Biochemist: The target is a protein-tyrosine-phosphatase: MDLDWPGCRNVRDVGGLPTADGRVVREGVLIRADSLQYLNADGIEAVRRSGVSRILDLRGDGEVAIAPTPFTGTPLAVRQSLADPADPDHGQATIVAACTWMLDKRPELFAAAVKAIADEQDGAVVVHCHGGKDRTGMIVALALSVAGVPEEEIVADYYLTQSRLAQWLEEQLAEEPEVAKHPEMIEFRDTRAESIVAILRHLDEKYGGPEAYLRHGGLTDEDLEKLRARLVA

The starting binder is a nanobody, numbered sequentially rather than by an antibody scheme: EVQLQESGGGLVQAGGSLRLSCAASGSLFSIYATGWYRQAPGKQREVVAVITSRGITNYVDSVKGRFTISRDNAKNTVYLQMNSLKPEDTAVYYCNVEKMFGPPYREWGKGTLVTVSS

Predicted complex (target, then binder):
Amino acid sequence: MDLDWPGCRNVRDVGGLPTADGRVVREGVLIRADSLQYLNADGIEAVRRSGVSRILDLRGDGEVAIAPTPFTGTPLAVRQSLADPADPDHGQATIVAACTWMLDKRPELFAAAVKAIADEQDGAVVVHCHGGKDRTGMIVALALSVAGVPEEEIVADYYLTQSRLAQWLEEQLAEEPEVAKHPEMIEFRDTRAESIVAILRHLDEKYGGPEAYLRHGGLTDEDLEKLRARLVA
Amino acid sequence: EVQLQESGGGLVQAGGSLRLSCAASGSLFSIYATGWYRQAPGKQREVVAVITSRGITNYVDSVKGRFTISRDNAKNTVYLQMNSLKPEDTAVYYCNVEKMFGPPYREWGKGTLVTVSS
């Protein structure tokens, strides 16, 4: 369900998604978003009215320094980067390669982000990065997989981002004509369903699935059961 | 692929100045955000200054007014001009490159040591 937070373009509650066993994901638990840096006063109030009790900012230190949000540095927001700035980075040519590199490098960071969703009991958890596309998409896909949402519904939810960000991508490319000349950089910024499919395939082939991946990253059976109980009605 | 080489560190007295440089390889440097980090002994690496591809800058409060980040896209180089140096600025300084519109791509340099004596 899309949420109207003035200043954001890609905000939705993942509630209402079906599970394979015939239940639904709860509303008011997990919200995915693009960066909150552009929220105006009405947008800040909209976040409060949404019943948000925790914001997980998945962005790196450089991104936060450039573009702090109205909640940066407050108790509501926690920086939960999915990479360690001290790690060597080899540079990845595609979005899938970049995402799978992150998953393989620091599974404990992904597990910590998912655990933070499970542990928050007071209200909705917002998970966001810059575009709300890939880092956010991976955390949401992991959480929804544990909730028992079928892969096709996870992929469809990921792909909703395409239409939400299409105009923003056009505007950015108009402002950056050098980037527009490089198809690989356009692909990196675009939203493609095959990207999340390939990421989920990687989790299956290397780790035995999203749940096994999260256990590899340090989640216990109790953590996973808490997450299911929180996400599913 | 982007590779980074920091230079310009050294020993300087308090109140002095240094200019750090970070030379980057790669044809797409001009479209990445870049920044400087530092790591003091026994502390975590922290952001010092960032600059976007379009020249928007930001700084940690402790260096505002003393440090200036700049970039020269024709030379694939980012600079940190450090003025009015304090002993607290003593650290290994690292530069980076980040992609702003997807998962973080972070290419670290090897770092350059800055020592500020009292």

Where do they meet?

Structural biologist: The nanobody's CDR3 reaches in among target residues H130, D134, R135 and F188. CDR2 and the framework cover the target helix bearing G62, A65 and I66, while CDR1 lies against V179, H182 and M185. These structures and all effects on binding are computer predictions, not measurements. Each mutant is compared with the reference, the best design so far.

Biochemist: What do K99R and F101L do together in CDR3?

Structural biologist: The mutant outperforms the start in silico and becomes the reference. K99 rests against the target's F188, whereas R99 forms a salt bridge with its E184, plausibly through arginine's longer reach. L101 trades phenylalanine's contacts with target H130, Q172 and R189 for hydrophobic ones with L169 and M185. Either substitution could be responsible.

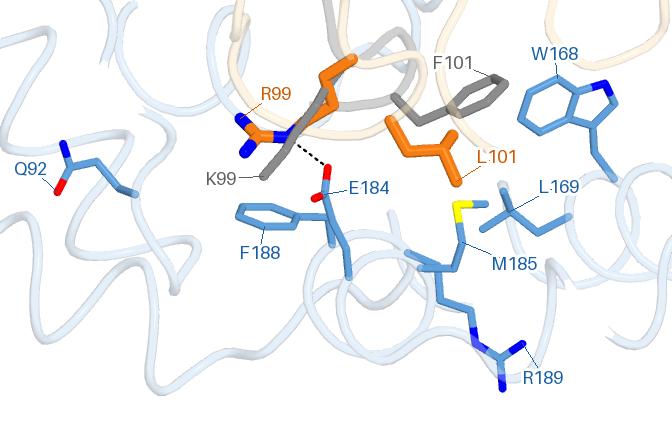
K99R and F101L near target E184, F188, L169 and M185, with old side chains gray, new ones orange and target residues blue. Only one of the repeated predictions is pictured each time, with dashes for its possible hydrogen bonds; the description keeps to bonds found in a majority of the models.

Biochemist: And G102K, further along that loop?

Structural biologist: It is expected to hurt badly. G102 only grazes the target's F188, but with lysine the complex can't be modelled reliably. A long, positive side chain probably has no room near target K133 and R189, or the turn needs glycine's flexibility.

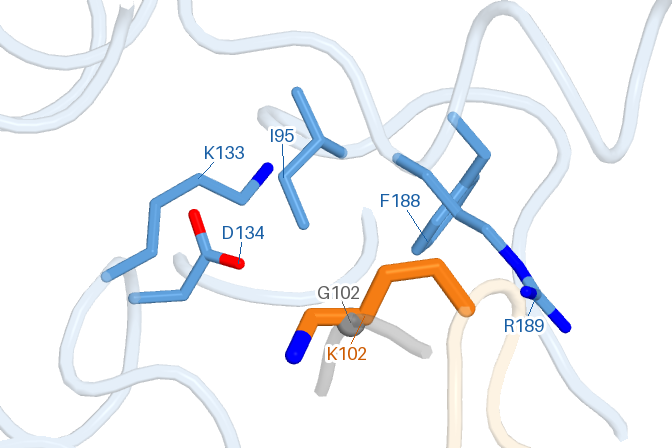
G102K with target K133, D134, F188 and R189.

Biochemist: How does M100Y fare?

Structural biologist: About level in silico, so methionine stays. M100 makes a backbone hydrogen bond to target H130, while tyrosine lies against G62, E63 and I66. The binder's R99 also loses its salt bridge, so gains and losses may cancel.

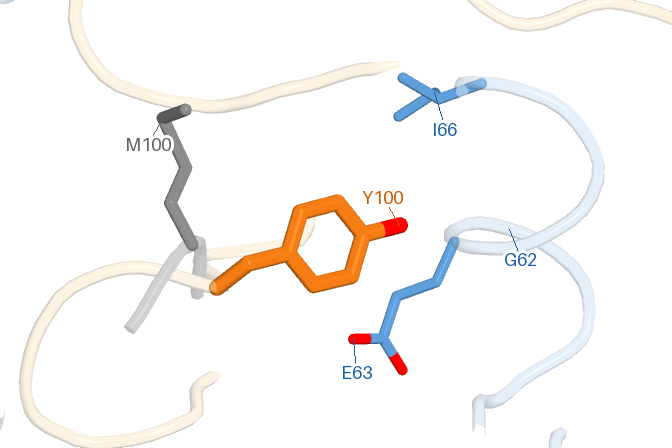
M100Y with target G62, E63 and I66.

Biochemist: What about L28Y, T52I and G102N combined?

Structural biologist: That mutant underperforms severely in silico. In the reference, L28 touches target H182 and T52 touches I66, but the mutant has no dependable placement from which to read contacts. Given the lysine result, I suspect the loss of G102, though the other substitutions may contribute.

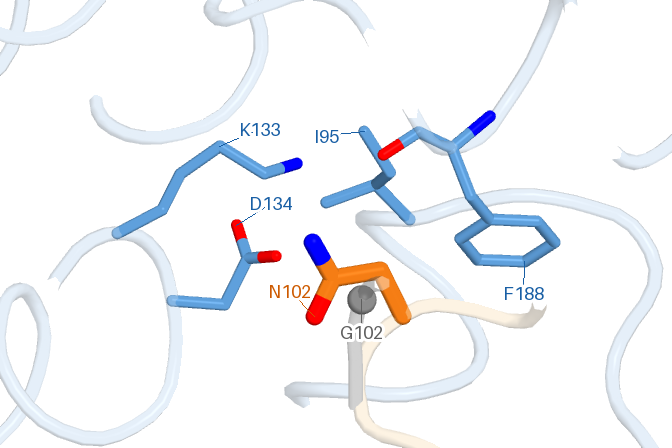
G102N laid onto the reference pose, with target I95, K133, D134 and F188.

Biochemist: Suppose we take A33L, T52S and I56R.

Structural biologist: Together they are expected to help, and all three carry forward. They converge on the target's I66. A33 hardly reaches it, whereas leucine covers both it and G62. S52 keeps threonine's contact, and R56 lies against I66 where isoleucine had no lasting partner. Fuller burial of this hydrophobic residue is a likely reason, but I can't divide the credit.

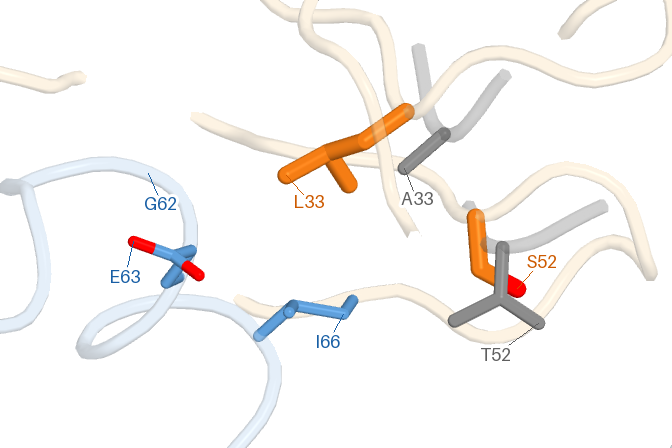
A33L and T52S with target G62, E63 and I66.

Biochemist: What happens with S53R in CDR2?

Structural biologist: It outperforms the reference in silico and replaces it. Serine just brushes the target's E176, while arginine forms a salt bridge with it. This acidic loop appears to suit a long, positive partner.

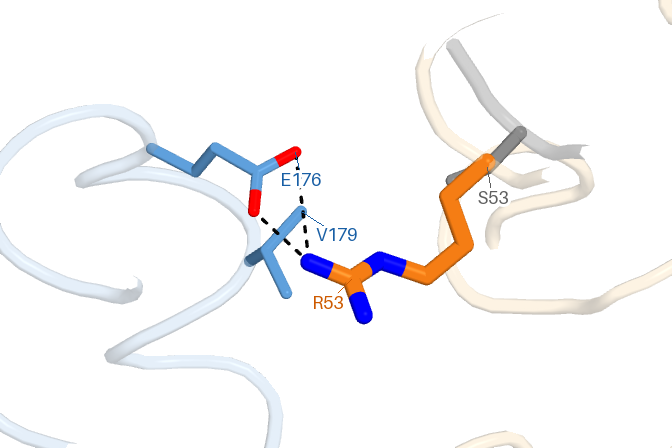
S53R with target E176 and V179.

Biochemist: And S52I next door?

Structural biologist: Expect it to hurt. Both side chains touch target I66, so the local contacts explain little. Further off, the binder's L28 loses target H182, and I31 loses V179 and E184. Perhaps the extra bulk nudges CDR1 away.

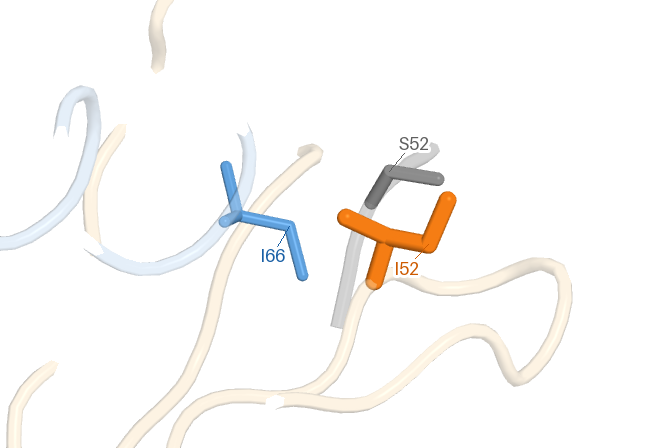
S52I with target I66.

Biochemist: Where do Y32L, R56E and R99H leave us?

Structural biologist: With a mutant that underperforms in silico. Y32's hydrogen bond and R99's salt bridge to target E184 both go: leucine finds no regular partner, and histidine simply rests on M185 and F188. E56 loses arginine's hydrogen bond to the target's I66 backbone and scarcely touches that residue. Any of these losses could matter.

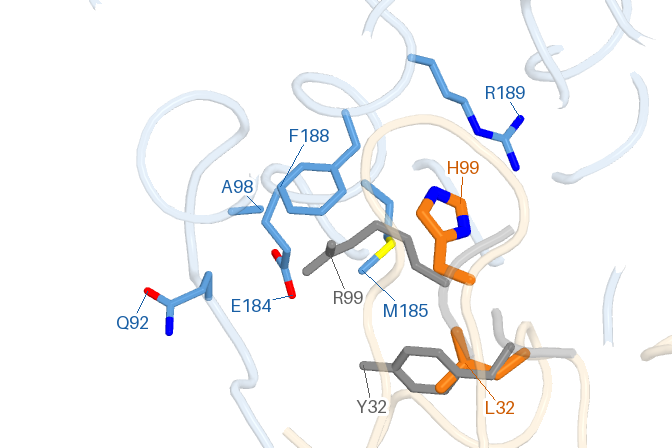
Y32L and R99H with target Q92, E184, M185 and F188.

Biochemist: How about R54H with L101P?

Structural biologist: The pair is expected to hurt considerably. H54 still touches target E176, but without arginine's salt bridge. P101 gives up leucine's contacts with target W168, L169 and M185 and meets R189 instead. Proline may also strain the loop, though its effect can't be separated from the lost charge pair.

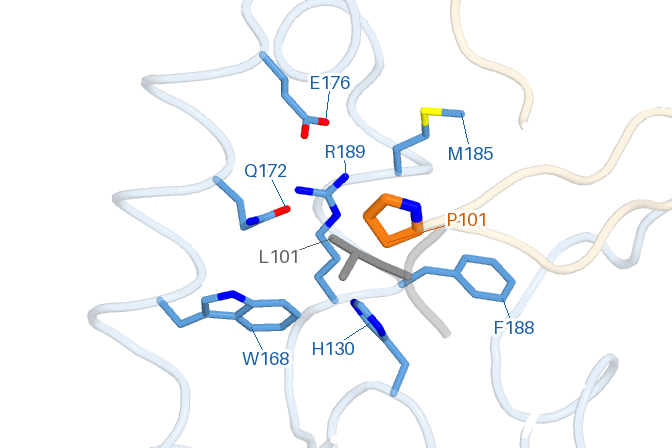
L101P with target W168, M185, F188 and R189.

Biochemist: And the combination of I31P, L101F and P103R?

Structural biologist: In silico it underperforms by a wide margin. The nanobody shifts, P31 loses isoleucine's hold on target V179, H182 and E184, and F101 leaves leucine's patch to skim target A98. P103 nestles against the target's A98, C99, D134 and F188, whereas arginine pairs with its D89 and touches its W101 and M102. That salt bridge apparently can't offset the packing lost across these positions.

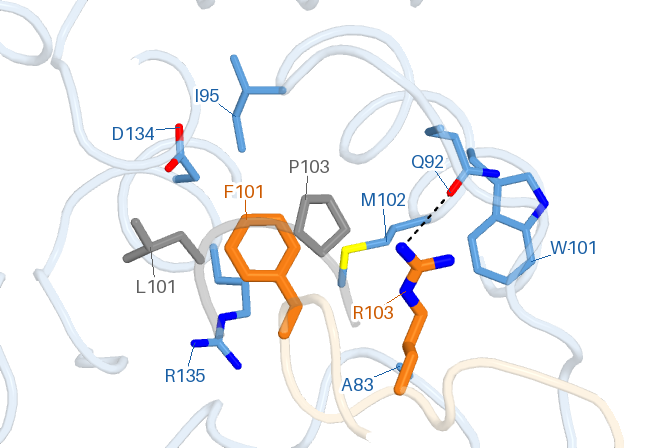
P103R and L101F, with the old binder laid onto the new pose, near target I95, W101, M102 and D134.

Biochemist: What does R99M do alone?

Structural biologist: It is expected to hurt. Arginine bridges to target E184, hydrogen-bonds to the Q92 backbone and leans on F188. Methionine touches only M185, the nanobody shifts, and its Y32 loses the hydrogen bond to E184. I infer that arginine's charged tip helps anchor the interface.

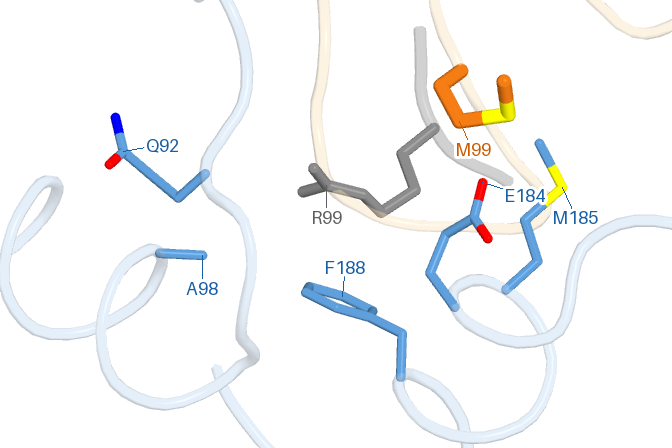
R99M with target Q92, E184, M185 and F188.

Biochemist: What if Y32R, R99H and L101I come together?

Structural biologist: The mutant underperforms drastically in silico. Its placement is too uncertain to describe new contacts. It replaces two partners of target E184, along with the leucine against W168, L169 and M185, so it may disturb too many supports at once.

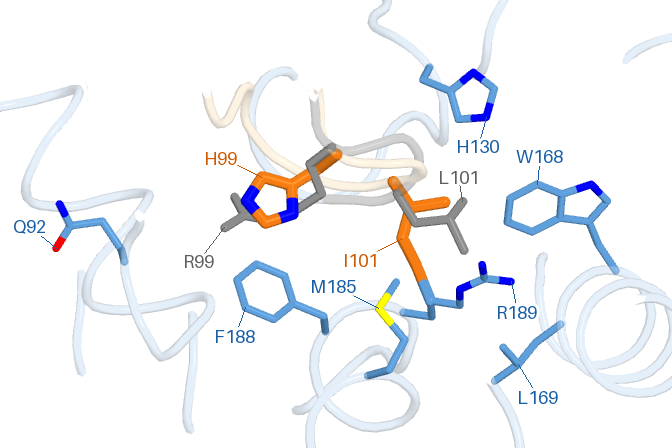
L101I and R99H with target W168, L169, M185 and F188.

Biochemist: And V50Y with R106A?

Structural biologist: They are expected to hurt a great deal. V50 fits against target A65 and I66, but tyrosine only grazes I66, and the framework's Y37 and V47 lose contacts with that helix, suggesting crowding. A106 gives up arginine's hydrogen bond to the target's D84 backbone and its contact with P85. Either change could dominate.

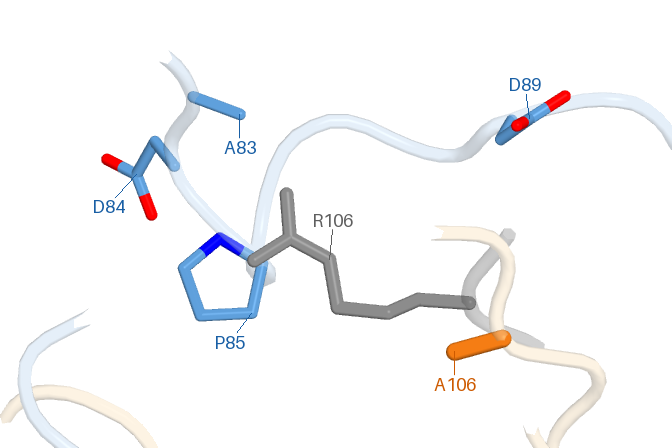
R106A with target A83, D84, P85 and D89.

Biochemist: What comes of S27T in CDR1?

Structural biologist: It outperforms the reference in silico and is kept. The local contacts don't explain this, since serine hydrogen-bonds to target H182 and threonine hardly touches it. Elsewhere some contacts go, while the binder's L33 gains target E63, V50 gains G62, and the G102 backbone bonds to R135. A subtle reseating is possible.

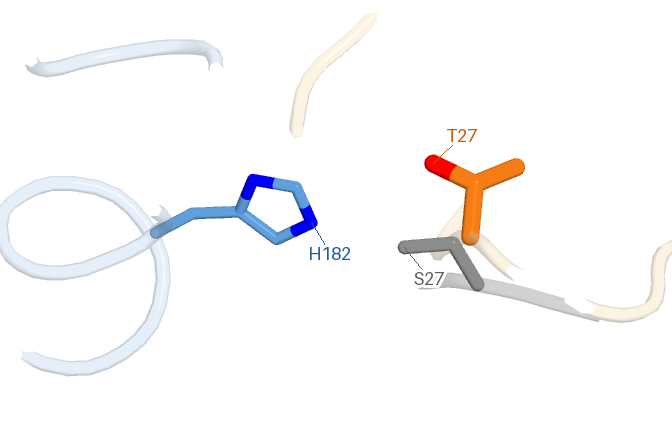
S27T with target H182.

Biochemist: Which design is best overall?

Structural biologist: The one carrying S27T, A33L, T52S, S53R, I56R, K99R and F101L. It greatly outperforms the start in silico, with a confidently predicted interface: EVQLQESGGGLVQAGGSLRLSCAASGTLFSIYLTGWYRQAPGKQREVVAVISRRGRTNYVDSVKGRFTISRDNAKNTVYLQMNSLKPEDTAVYYCNVERMLGPPYREWGKGTLVTVSS

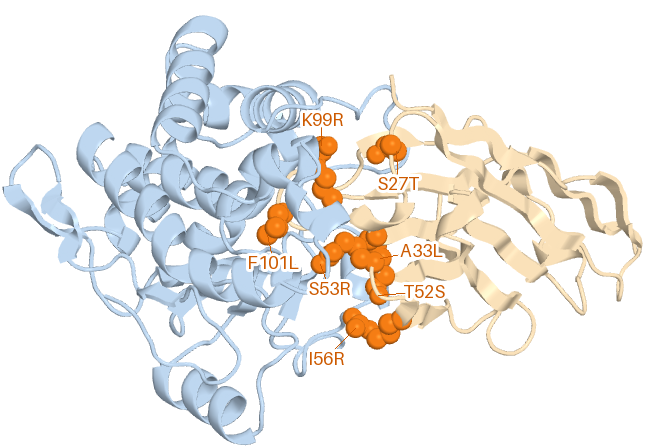
The whole final complex, with the target pale blue, the binder pale orange and side chains that differ from the start as orange spheres.

Biochemist: So what does this target want from a binder?

Structural biologist: The predictions favor positive side chains facing its acidic residues: binder R53 and R54 at E176, and R99 and R106 at E184, supported by a hydrogen bond from Y32. Single substitutions back R53 and R99 most directly. Around the target's I66, they favor close packing from binder L33, V50 and R56, with a small residue at 52.

In CDR3, they favor leucine at 101 and the compact G102 and P103, which place the backbone against target R135 and the proline on A98 and C99. They argue against replacing G102, adding bulk at 52 or removing the charge at 99. Tyrosine at 50, proline at 31 or 101 and arginine at 103 also look unfavorable, though that evidence comes only from combined substitutions.